The target is a PAS domain-containing protein from an Anaerolineae bacterium, and the binder is an antibody Fv. The site spans short helices, loops and some strand, offering a leucine- and proline-rich patch, exposed backbone and several acidic side chains.

Target sequence: MTHKADLLTSFFDNADAVMYMKDGQGHFIMVNRRAAELAGLSQEELVGKTSYDLVPKDEADRVSAVDQKVRETRAPLNFKDKLTLPSGEVTLLDHKFPVSIDGYPNAIGGIAIVISE

Starting Fv: VH: QVQLVQSGGEVKKPGASVKVSCKASGYDITDFGMSWVRQAPGQGLEWMGWINPKNGKTNYEQKFQGRVTMTTDTSTGTAYMELRSLTSDDTAVYYCARSKWKIRKSNNLDGLAVWGQGTTVTVSS VL: DIQLTQSPDSLAVSLGERATINCKSSQSLYNSKMKRDYLAWYQQKPGQPPKLLIYWADNRQSGVPDRFSGSGSGTDFTLTISSLQAEDVAVYYCQQSLEFPLTFGGGTKVDIK

Backbone model:
């Protein structure tokens, strides 16, 4: 692993913000330490999960609809959402954006700030 | 990979004590609650108690209160369950089982996602 | 304490047919703040530890085949095996995790007819 990759990994995992990437089907493919803490799993355990594994169905449906809008428009958006995570109810300000990366068509990324919990 | 490996089977006389160990690997034991569950031959599952390995707080089922002690050694990643004043009714397989979700600010209860292989304790005169 | 009553105690089902197991709780397992029913299902094969199948009444655990599903809410819950396979011969337990002490149902033995 290069020195630059080590610095980026450290930044990613030490940020207080929730950071993630999802594939085109909504599976988490990369998550930072903060995302895993909020989900109540290790980073390794969270990879491969979807919102349907973590929040009530109506909340997961809303998240999926917003994710799909990002994929269809190919444009970022901001979305304030209240989610009932395994750790408890949280309110997030989530910035979602499209990601172009080989091997993951229609991938999206997100950075979210916890604004109440 | 997340795994719980328990100590080997034991044969005890009535009145003795037994201490079963449960070694956690593949995760930090302080991150998840640990339950102990037993199963007498041909019987169903019986929850004995739970421990928060981060702070040592326990909750024991009433029938075991006063006879059971659950502890953790975080330096070795090992949970222990000690059952005292054994009778033949304590003959069972004893399991450690980890909660599905990490311990949260509230003391949340969860399903049991990871199980040890079980430890057979036989109490006979 | 919350009591869980499973029915039937035992069940014989032909290969490929549907098996249905019920679990009734003495009080609601729904937590309105968390928006979930705190009911889990386990499979236990002879000589093995229990295996978690379903959490929060209807969420399938990773690695569990699609033929297993949970349903119900409040006090009445069901585990369904849509097409029974030979490897599904086991005892099945429900368990509540709403409050201490955690309690299990009495178990349902599923056999091939």
């Amino acid at each position: 692993m290069t020195h630059k990759a080590d610095l980026l990994t450290s930044f990613f995992d030490n940020a207080d913000a929730v950071m993630y990437m999802k594939d085109g089907q909504g599976h988490f493919i990369m998550v930072n330490r903060r995302a895993a803490e909020l989900a109540g799993l290790s980073q390794e355990e969270l990879v491969g999960k979807t919102s349907y594994d973590l929040v009530p169905k109506d909340e997961a449906d809303r998240v999926s609809a917003v994710d799909q809008k990002v994929r269809e428009t190919r444009a970022p958006l901001n979305f304030k959402d209240k989610l009932t995570l395994p750790s408890g109810e949280v309110t997030l300000l989530d910035h979602k954006f499209p990601v172009s990366i080989d091997g993951y068509p229609n991938a999206i990324g997100g950075i979210a700030i916890v604004i109440s919990e | 990979q997340v795994q719980l490996v328990q100590s080997g089977g034991e044969v005890k006389k009535p009145g003795a004590s037994v201490k079963v160990s449960c070694k956690a690997s593949g995760y930090d034991i302080t991150d998840f609650g640990m339950s102990w569950v037993r199963q007498a031959p041909g019987q169903g599952l019986e929850w004995m108690g739970w421990i928060n390995p981060k702070n040592g707080k326990t909750n024991y089922e009433q029938k075991f209160q006063g006879r059971v002690t659950m502890t953790t050694d975080t330096s070795t990643g090992t949970a222990y369950m000690e059952l005292r004043s054994l009778t033949s009714d304590d003959t069972a397989v004893y399991y450690c089982a980890r909660s599905k979700w990490k311990i949260r600010k509230s003391n949340n209860l969860d399903g049991l996602a990871v199980w040890g292989q079980g430890t057979t304790v036989t109490v006979s005169s | 304490d919350i009591q869980l009553t499973q029915s039937p105690d035992s069940l014989a089902v032909s290969l490929g047919e549907r098996a249905t197991i019920n679990c009734k709780s003495s009080q609601s397992l729904y937590n309105s703040k968390m928006k979930r029913d705190y009911l889990a299902w386990y499979q236990q094969k002879p000589g093995q530890p229990p295996k978690l199948l379903i959490y929060w009444a209807d969420n399938r655990q990773s690695g569990v085949p699609d033929r297993f599903s949970g349903s119900g809410s409040g006090t009445d819950f069901t585990l369904t095996i849509s097409s029974l396979q030979a490897e599904d011969v086991a005892v099945y337990y429900c368990q509540q995790s709403l409050e201490f002490p955690l309690t299990f149902g009495g178990g349902t033995k599923v056999d091939i007819k």

Every structure and binding effect here is computed; none comes from the bench. Numbering is sequential along each chain, and binder residues are marked heavy or light.

At the start, heavy W101 lies against target L41, L54 and P86, and light W56 also touches that proline. Heavy R98 and light K35 form salt bridges with target E45 and E59 respectively, while several other residues hydrogen-bond to target backbone. Each mutant is made from the parent, meaning the best design so far.

## Mutant 1

If I had to sum up the prediction for heavy K102R/L109A plus light K35R in a word, it'd be better. In CDR-H3, heavy R102 keeps the main-chain hydrogen bond to target G40, adds bonds to the backbone of A36 and L41, and rests against E37. In CDR-L1, light R35 pairs with target D58 as well as E59. Heavy 109 makes no lasting contact either way.

Arginine's extra hydrogen-bond donors probably suit these carbonyls and carboxylates, though no single mutation can take the credit. All three carry forward.

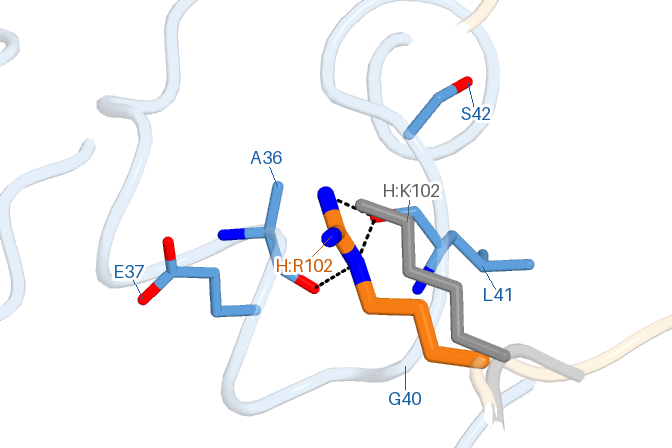
Heavy K102R, with the old side chain in gray, the new one in orange, and target A36, E37, G40 and L41 in blue. In every panel, a dashed line is a polar contact in that particular model; the text follows the consensus of the predictions, so the two can differ.

## Mutant 2

With heavy R102H and light M34H in place, the binder is predicted to fall far short of the parent. No reliable pose emerges, so the new contacts are unknown. Histidine may be too short for heavy R102's backbone bonds, or too rigid to follow light M34 over target T84, P86 and G88. The parent stays.

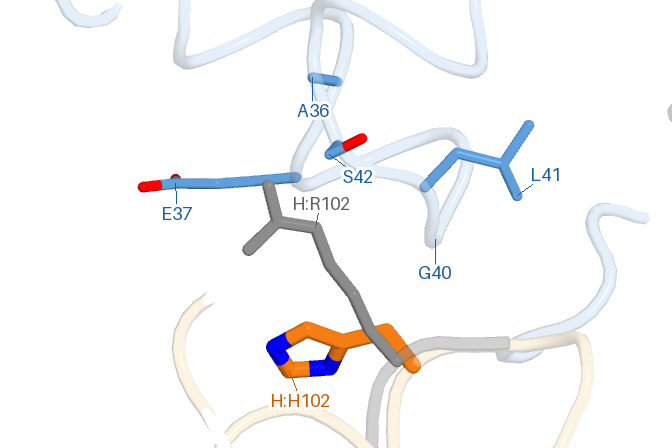
Heavy R102H beside target A36, E37, G40 and L41.

## Mutant 3

After heavy R104K/A113G, the modelled interface is plausibly more stable. Heavy K104 retains the hydrogen bond to target P86's backbone and the contact with S87, and now also leans on the proline. Heavy 113, also in CDR-H3, stays off the target, while light S62 loses a hydrogen bond to target K49. These small shifts don't clearly explain the gain. Both mutations are kept.

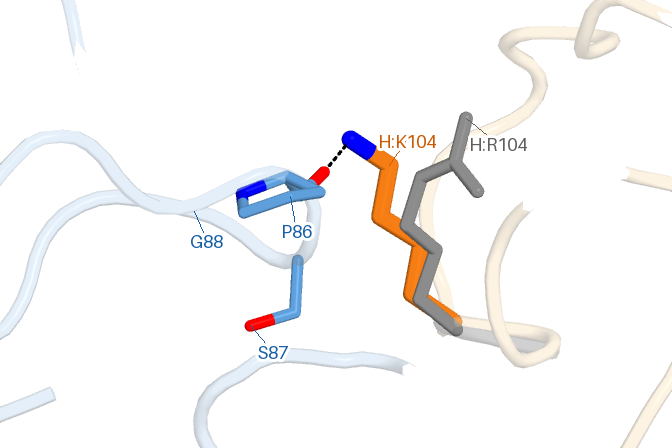
Heavy R104K beside target P86, S87 and G88.

## Mutant 4

My summary of the forecast for heavy F32T with light S62L: far worse. Heavy F32, in CDR-H1, sits against target L41, and the smaller threonine loses that contact. Heavy W101 and R102 also let go of target G40 and E37 respectively. Light 62 only grazes target K49 either way, so I suspect the lost ring. Neither mutation is kept.

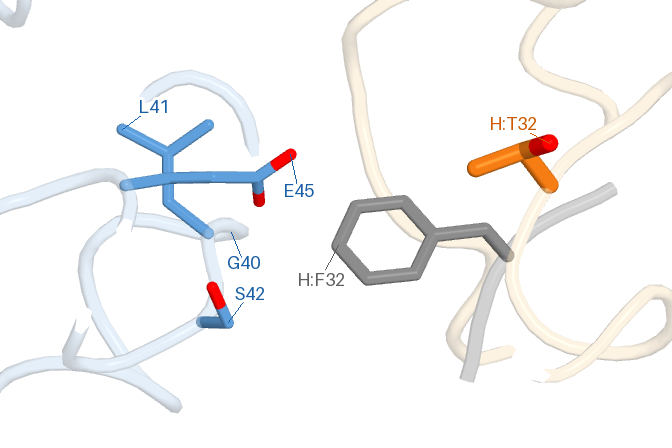
Heavy F32T near target G40, L41, S42 and E45.

## Mutant 5

Carrying heavy Y27F/F32L/R98L, the binder is expected to underperform the parent. Heavy L98 cannot form the salt bridge to target E45, heavy L32 misses target L41, and heavy F27 merely brushes the glutamate. Hydrophobicity alone seems a poor substitute for charge and shape. The parent stands.

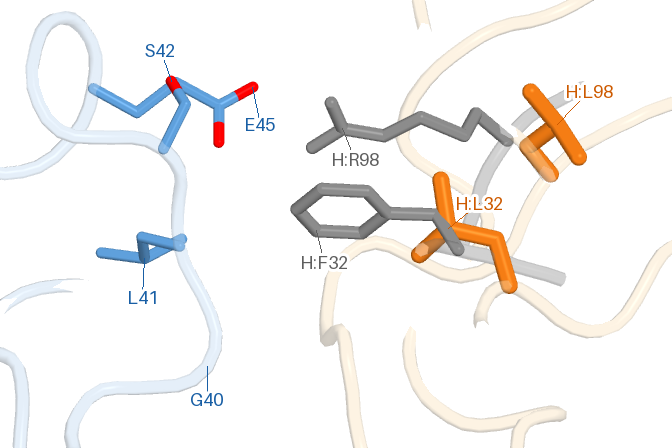
Heavy F32L/R98L near target L41 and E45.

## Mutant 6

Heavy R102V with light R36M leaves a predicted interface that is plausibly far less stable, and both are dropped. There is no trustworthy pose to inspect. In the parent, light R36 hydrogen-bonds to the backbone of target L54 and T84, much as heavy R102 does at target A36 and L41. Neither nonpolar side chain can do that job.

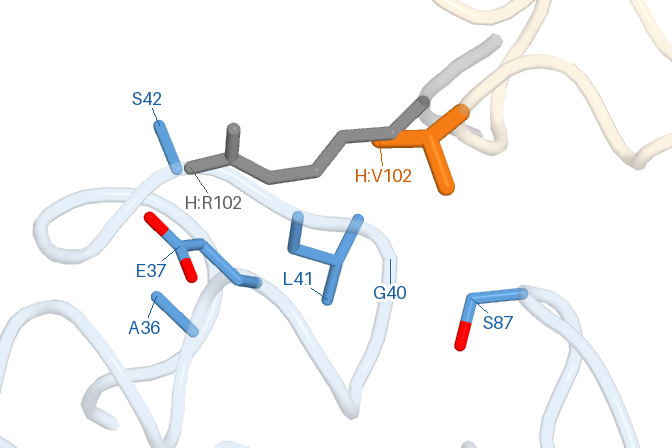
Heavy R102V near target A36, E37, G40 and L41.

## Mutant 7

In brief, heavy R102G/K104F is computed to be far worse. Glycine retains only the main-chain bond to target G40. Heavy F104 leaves target P86 and S87 for E37 and G40, where the arginine used to lie. Ring packing apparently doesn't repay the lost hydrogen bonds, and the parent remains.

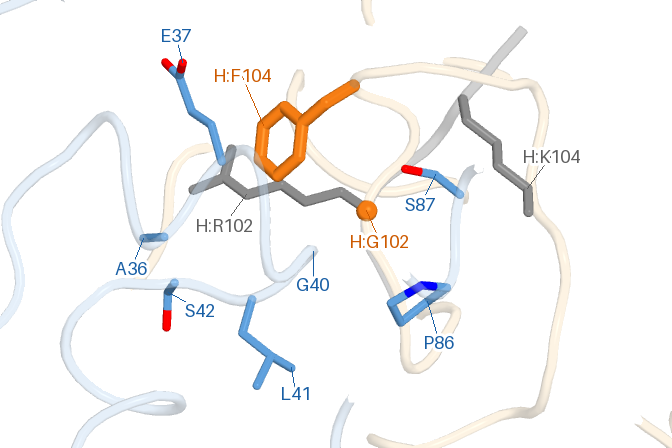
Heavy R102G/K104F with target E37, G40, P86 and S87.

## Mutant 8

With light M34V/R36G/Y55K, predicted binding falls well below the parent's, so nothing carries forward. The pose is uncertain, but the mutations remove side chains that covered target T84, P86 and G88 and bonded to the backbone of D53, L54 and T84. That may be too much of the light chain's grip to lose.

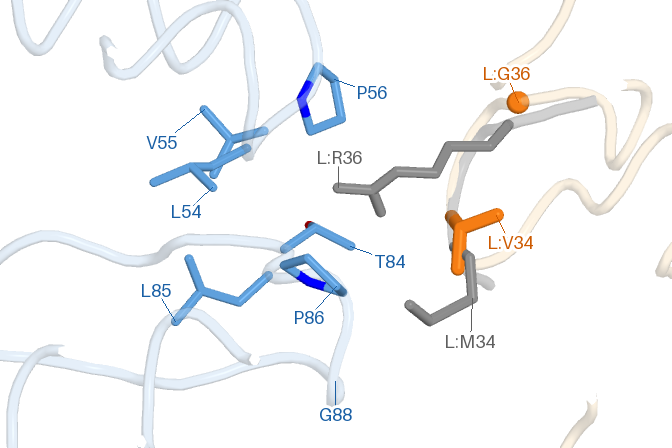
Light M34V/R36G laid onto the parent's pose, near target L54, T84, P86 and G88.

## Mutant 9

The computed interface after heavy R102K and light N59S is plausibly much less stable. Lysine still bonds to target G40 and L41 but misses A36 and E37. In CDR-L2, light N59's hydrogen bond to target Y52's backbone dwindles to a glancing touch. Both swaps look conservative, yet each shortens reach, which may matter here. Both are discarded.

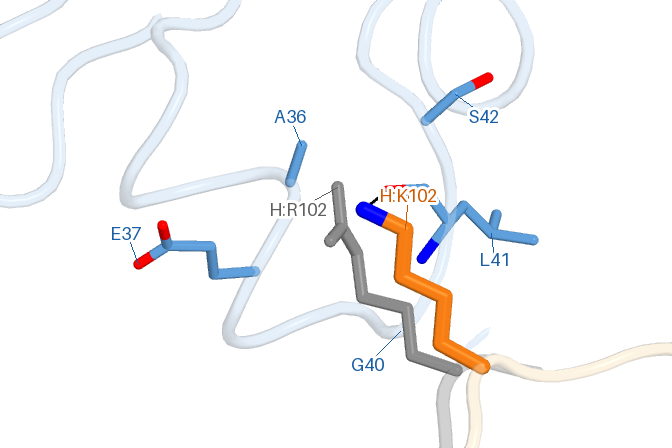
Heavy R102K beside target A36, E37, G40 and L41.

## Mutant 10

One word for the prediction on heavy Y27T plus light R36T: worse. Heavy 27 has no persistent contact before or after. Light T36 loses the bonds to target L54 and T84, and nearby light M34 comes off target P86 and G88. The missing arginine is the likelier cause, and the parent is unchanged.

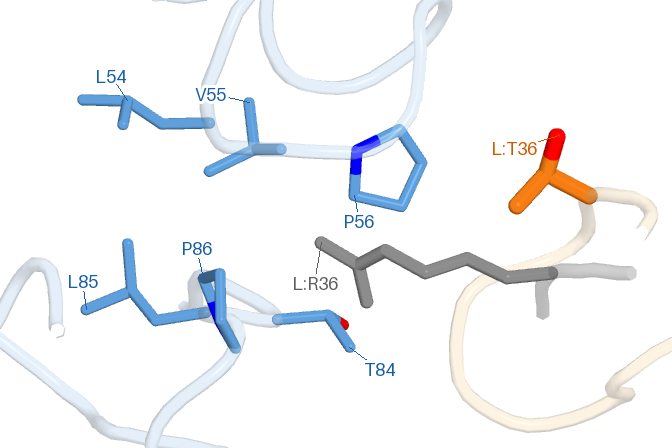
Light R36T near target L54, T84 and P86.

## Mutant 11

Given heavy F32Y and light S62G, the modelled binder appears to trail the parent. Tyrosine trades packing against target L41 for hydrogen bonds to E45 and the S42 backbone. Heavy V2 and W101 lose contact with target E45 and G40 respectively, and light 62 no longer skims target K49. The new bonds may not cover the lost packing, and neither mutation stays.

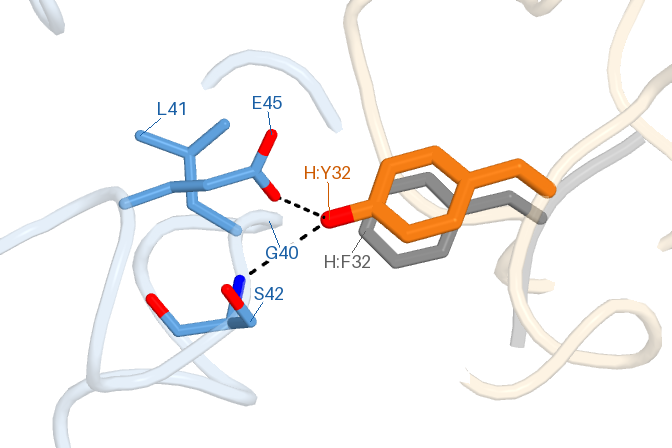
Heavy F32Y beside target L41, S42 and E45.

## Mutant 12

Heavy G111A with light S97D gives a predicted interface that is plausibly more stable. Neither position, in CDR-H3 and CDR-L3 respectively, holds a target contact before or after, and light M34 actually loses target P86. The contacts don't explain this one; an effect on loop shape is only a guess. This becomes the parent.

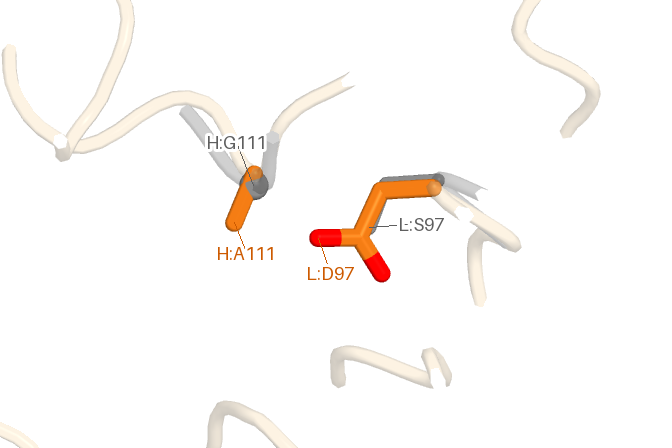
Heavy G111A and light S97D, with no target residue close enough to draw.

## Mutant 13

The short verdict on light R36T/Y55H/N59V is far worse, as modelled. Hydrogen bonds to the backbone of target Y52, D53, L54 and T84 all disappear, leaving the histidine and valine just grazing D53. This stretch seems to need well-placed polar groups. The parent holds.

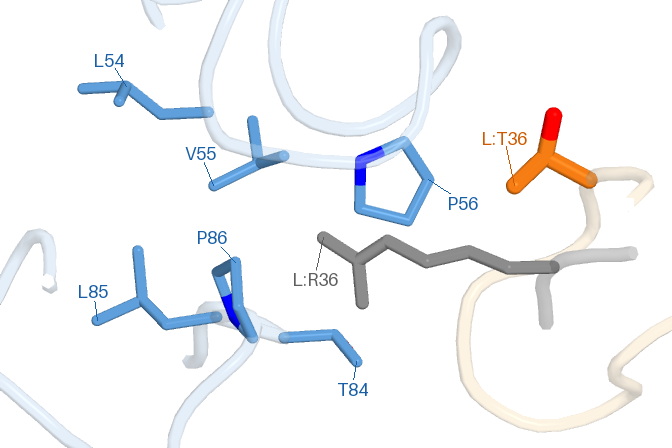
Light R36T with target L54, P56 and T84.

## Mutant 14

With heavy F32P/K104R, the binder is expected to lag far behind the parent. Proline gives up target L41, while heavy 104 moves from target S87 to near the like-charged target R34. Repulsion may contribute, but earlier parents tolerated this arginine, so the lost ring is at least as suspect. Both mutations are dropped.

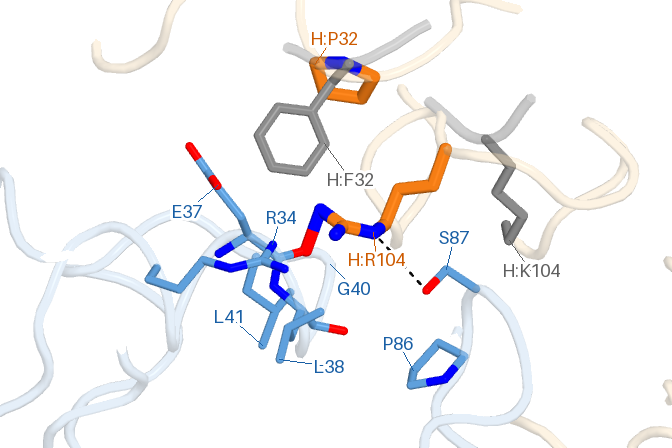
Heavy F32P/K104R near target R34, L41 and S87.

## Mutant 15

After heavy R98N and light R35Y/S62A, the computed interface is plausibly far less stable. No dependable pose is found. Neutral residues replace the arginines that paired with target E45, D58 and E59, so lost charge complementarity is a reasonable reading. The parent is retained.

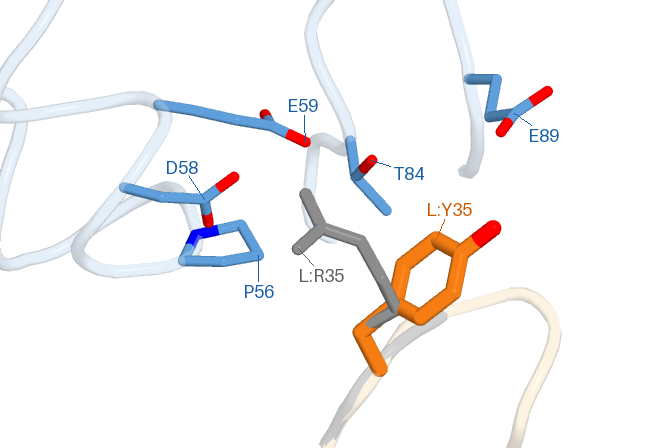
Light R35Y laid onto the parent's pose, near target P56, D58 and E59.

## What the target wants

The best design is mutant 12, predicted to be far better than the start. It carries heavy K102R/R104K/L109A/G111A/A113G and light K35R/S97D.

Final Fv: VH: QVQLVQSGGEVKKPGASVKVSCKASGYDITDFGMSWVRQAPGQGLEWMGWINPKNGKTNYEQKFQGRVTMTTDTSTGTAYMELRSLTSDDTAVYYCARSKWRIKKSNNADALGVWGQGTTVTVSS VL: DIQLTQSPDSLAVSLGERATINCKSSQSLYNSKMRRDYLAWYQQKPGQPPKLLIYWADNRQSGVPDRFSGSGSGTDFTLTISSLQAEDVAVYYCQQDLEFPLTFGGGTKVDIK

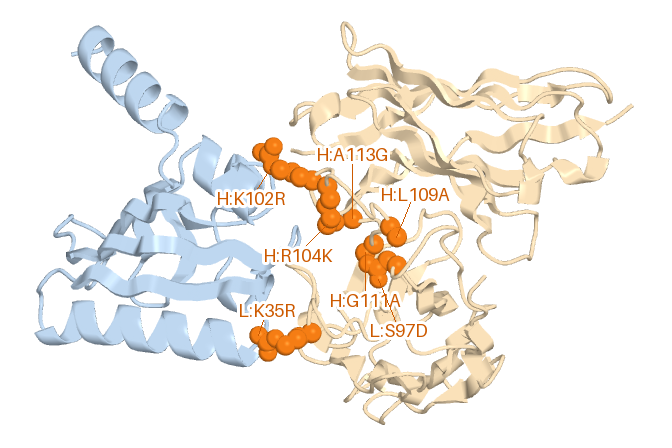
The final complex, with the target pale blue, the binder pale orange and side chains that differ from the start as orange spheres.

The predictions favor aromatic packing over target L41, L54 and P86, supplied by heavy F32, heavy W101 and light W56, with flexible light M34 and heavy K104 alongside. They favor long donors aimed at exposed backbone, especially heavy R102 and light R36, supported by polar light Y55 and N59. For the acids, they favor positive partners: heavy R98 for target E45, and light R35 for target D58 and E59.

They argue against shortening or neutralizing those arginines, trimming the light chain's hydrogen-bonding side chains, or replacing heavy F32, even with tyrosine. Since every mutant combines mutations, these preferences for individual positions remain inferences.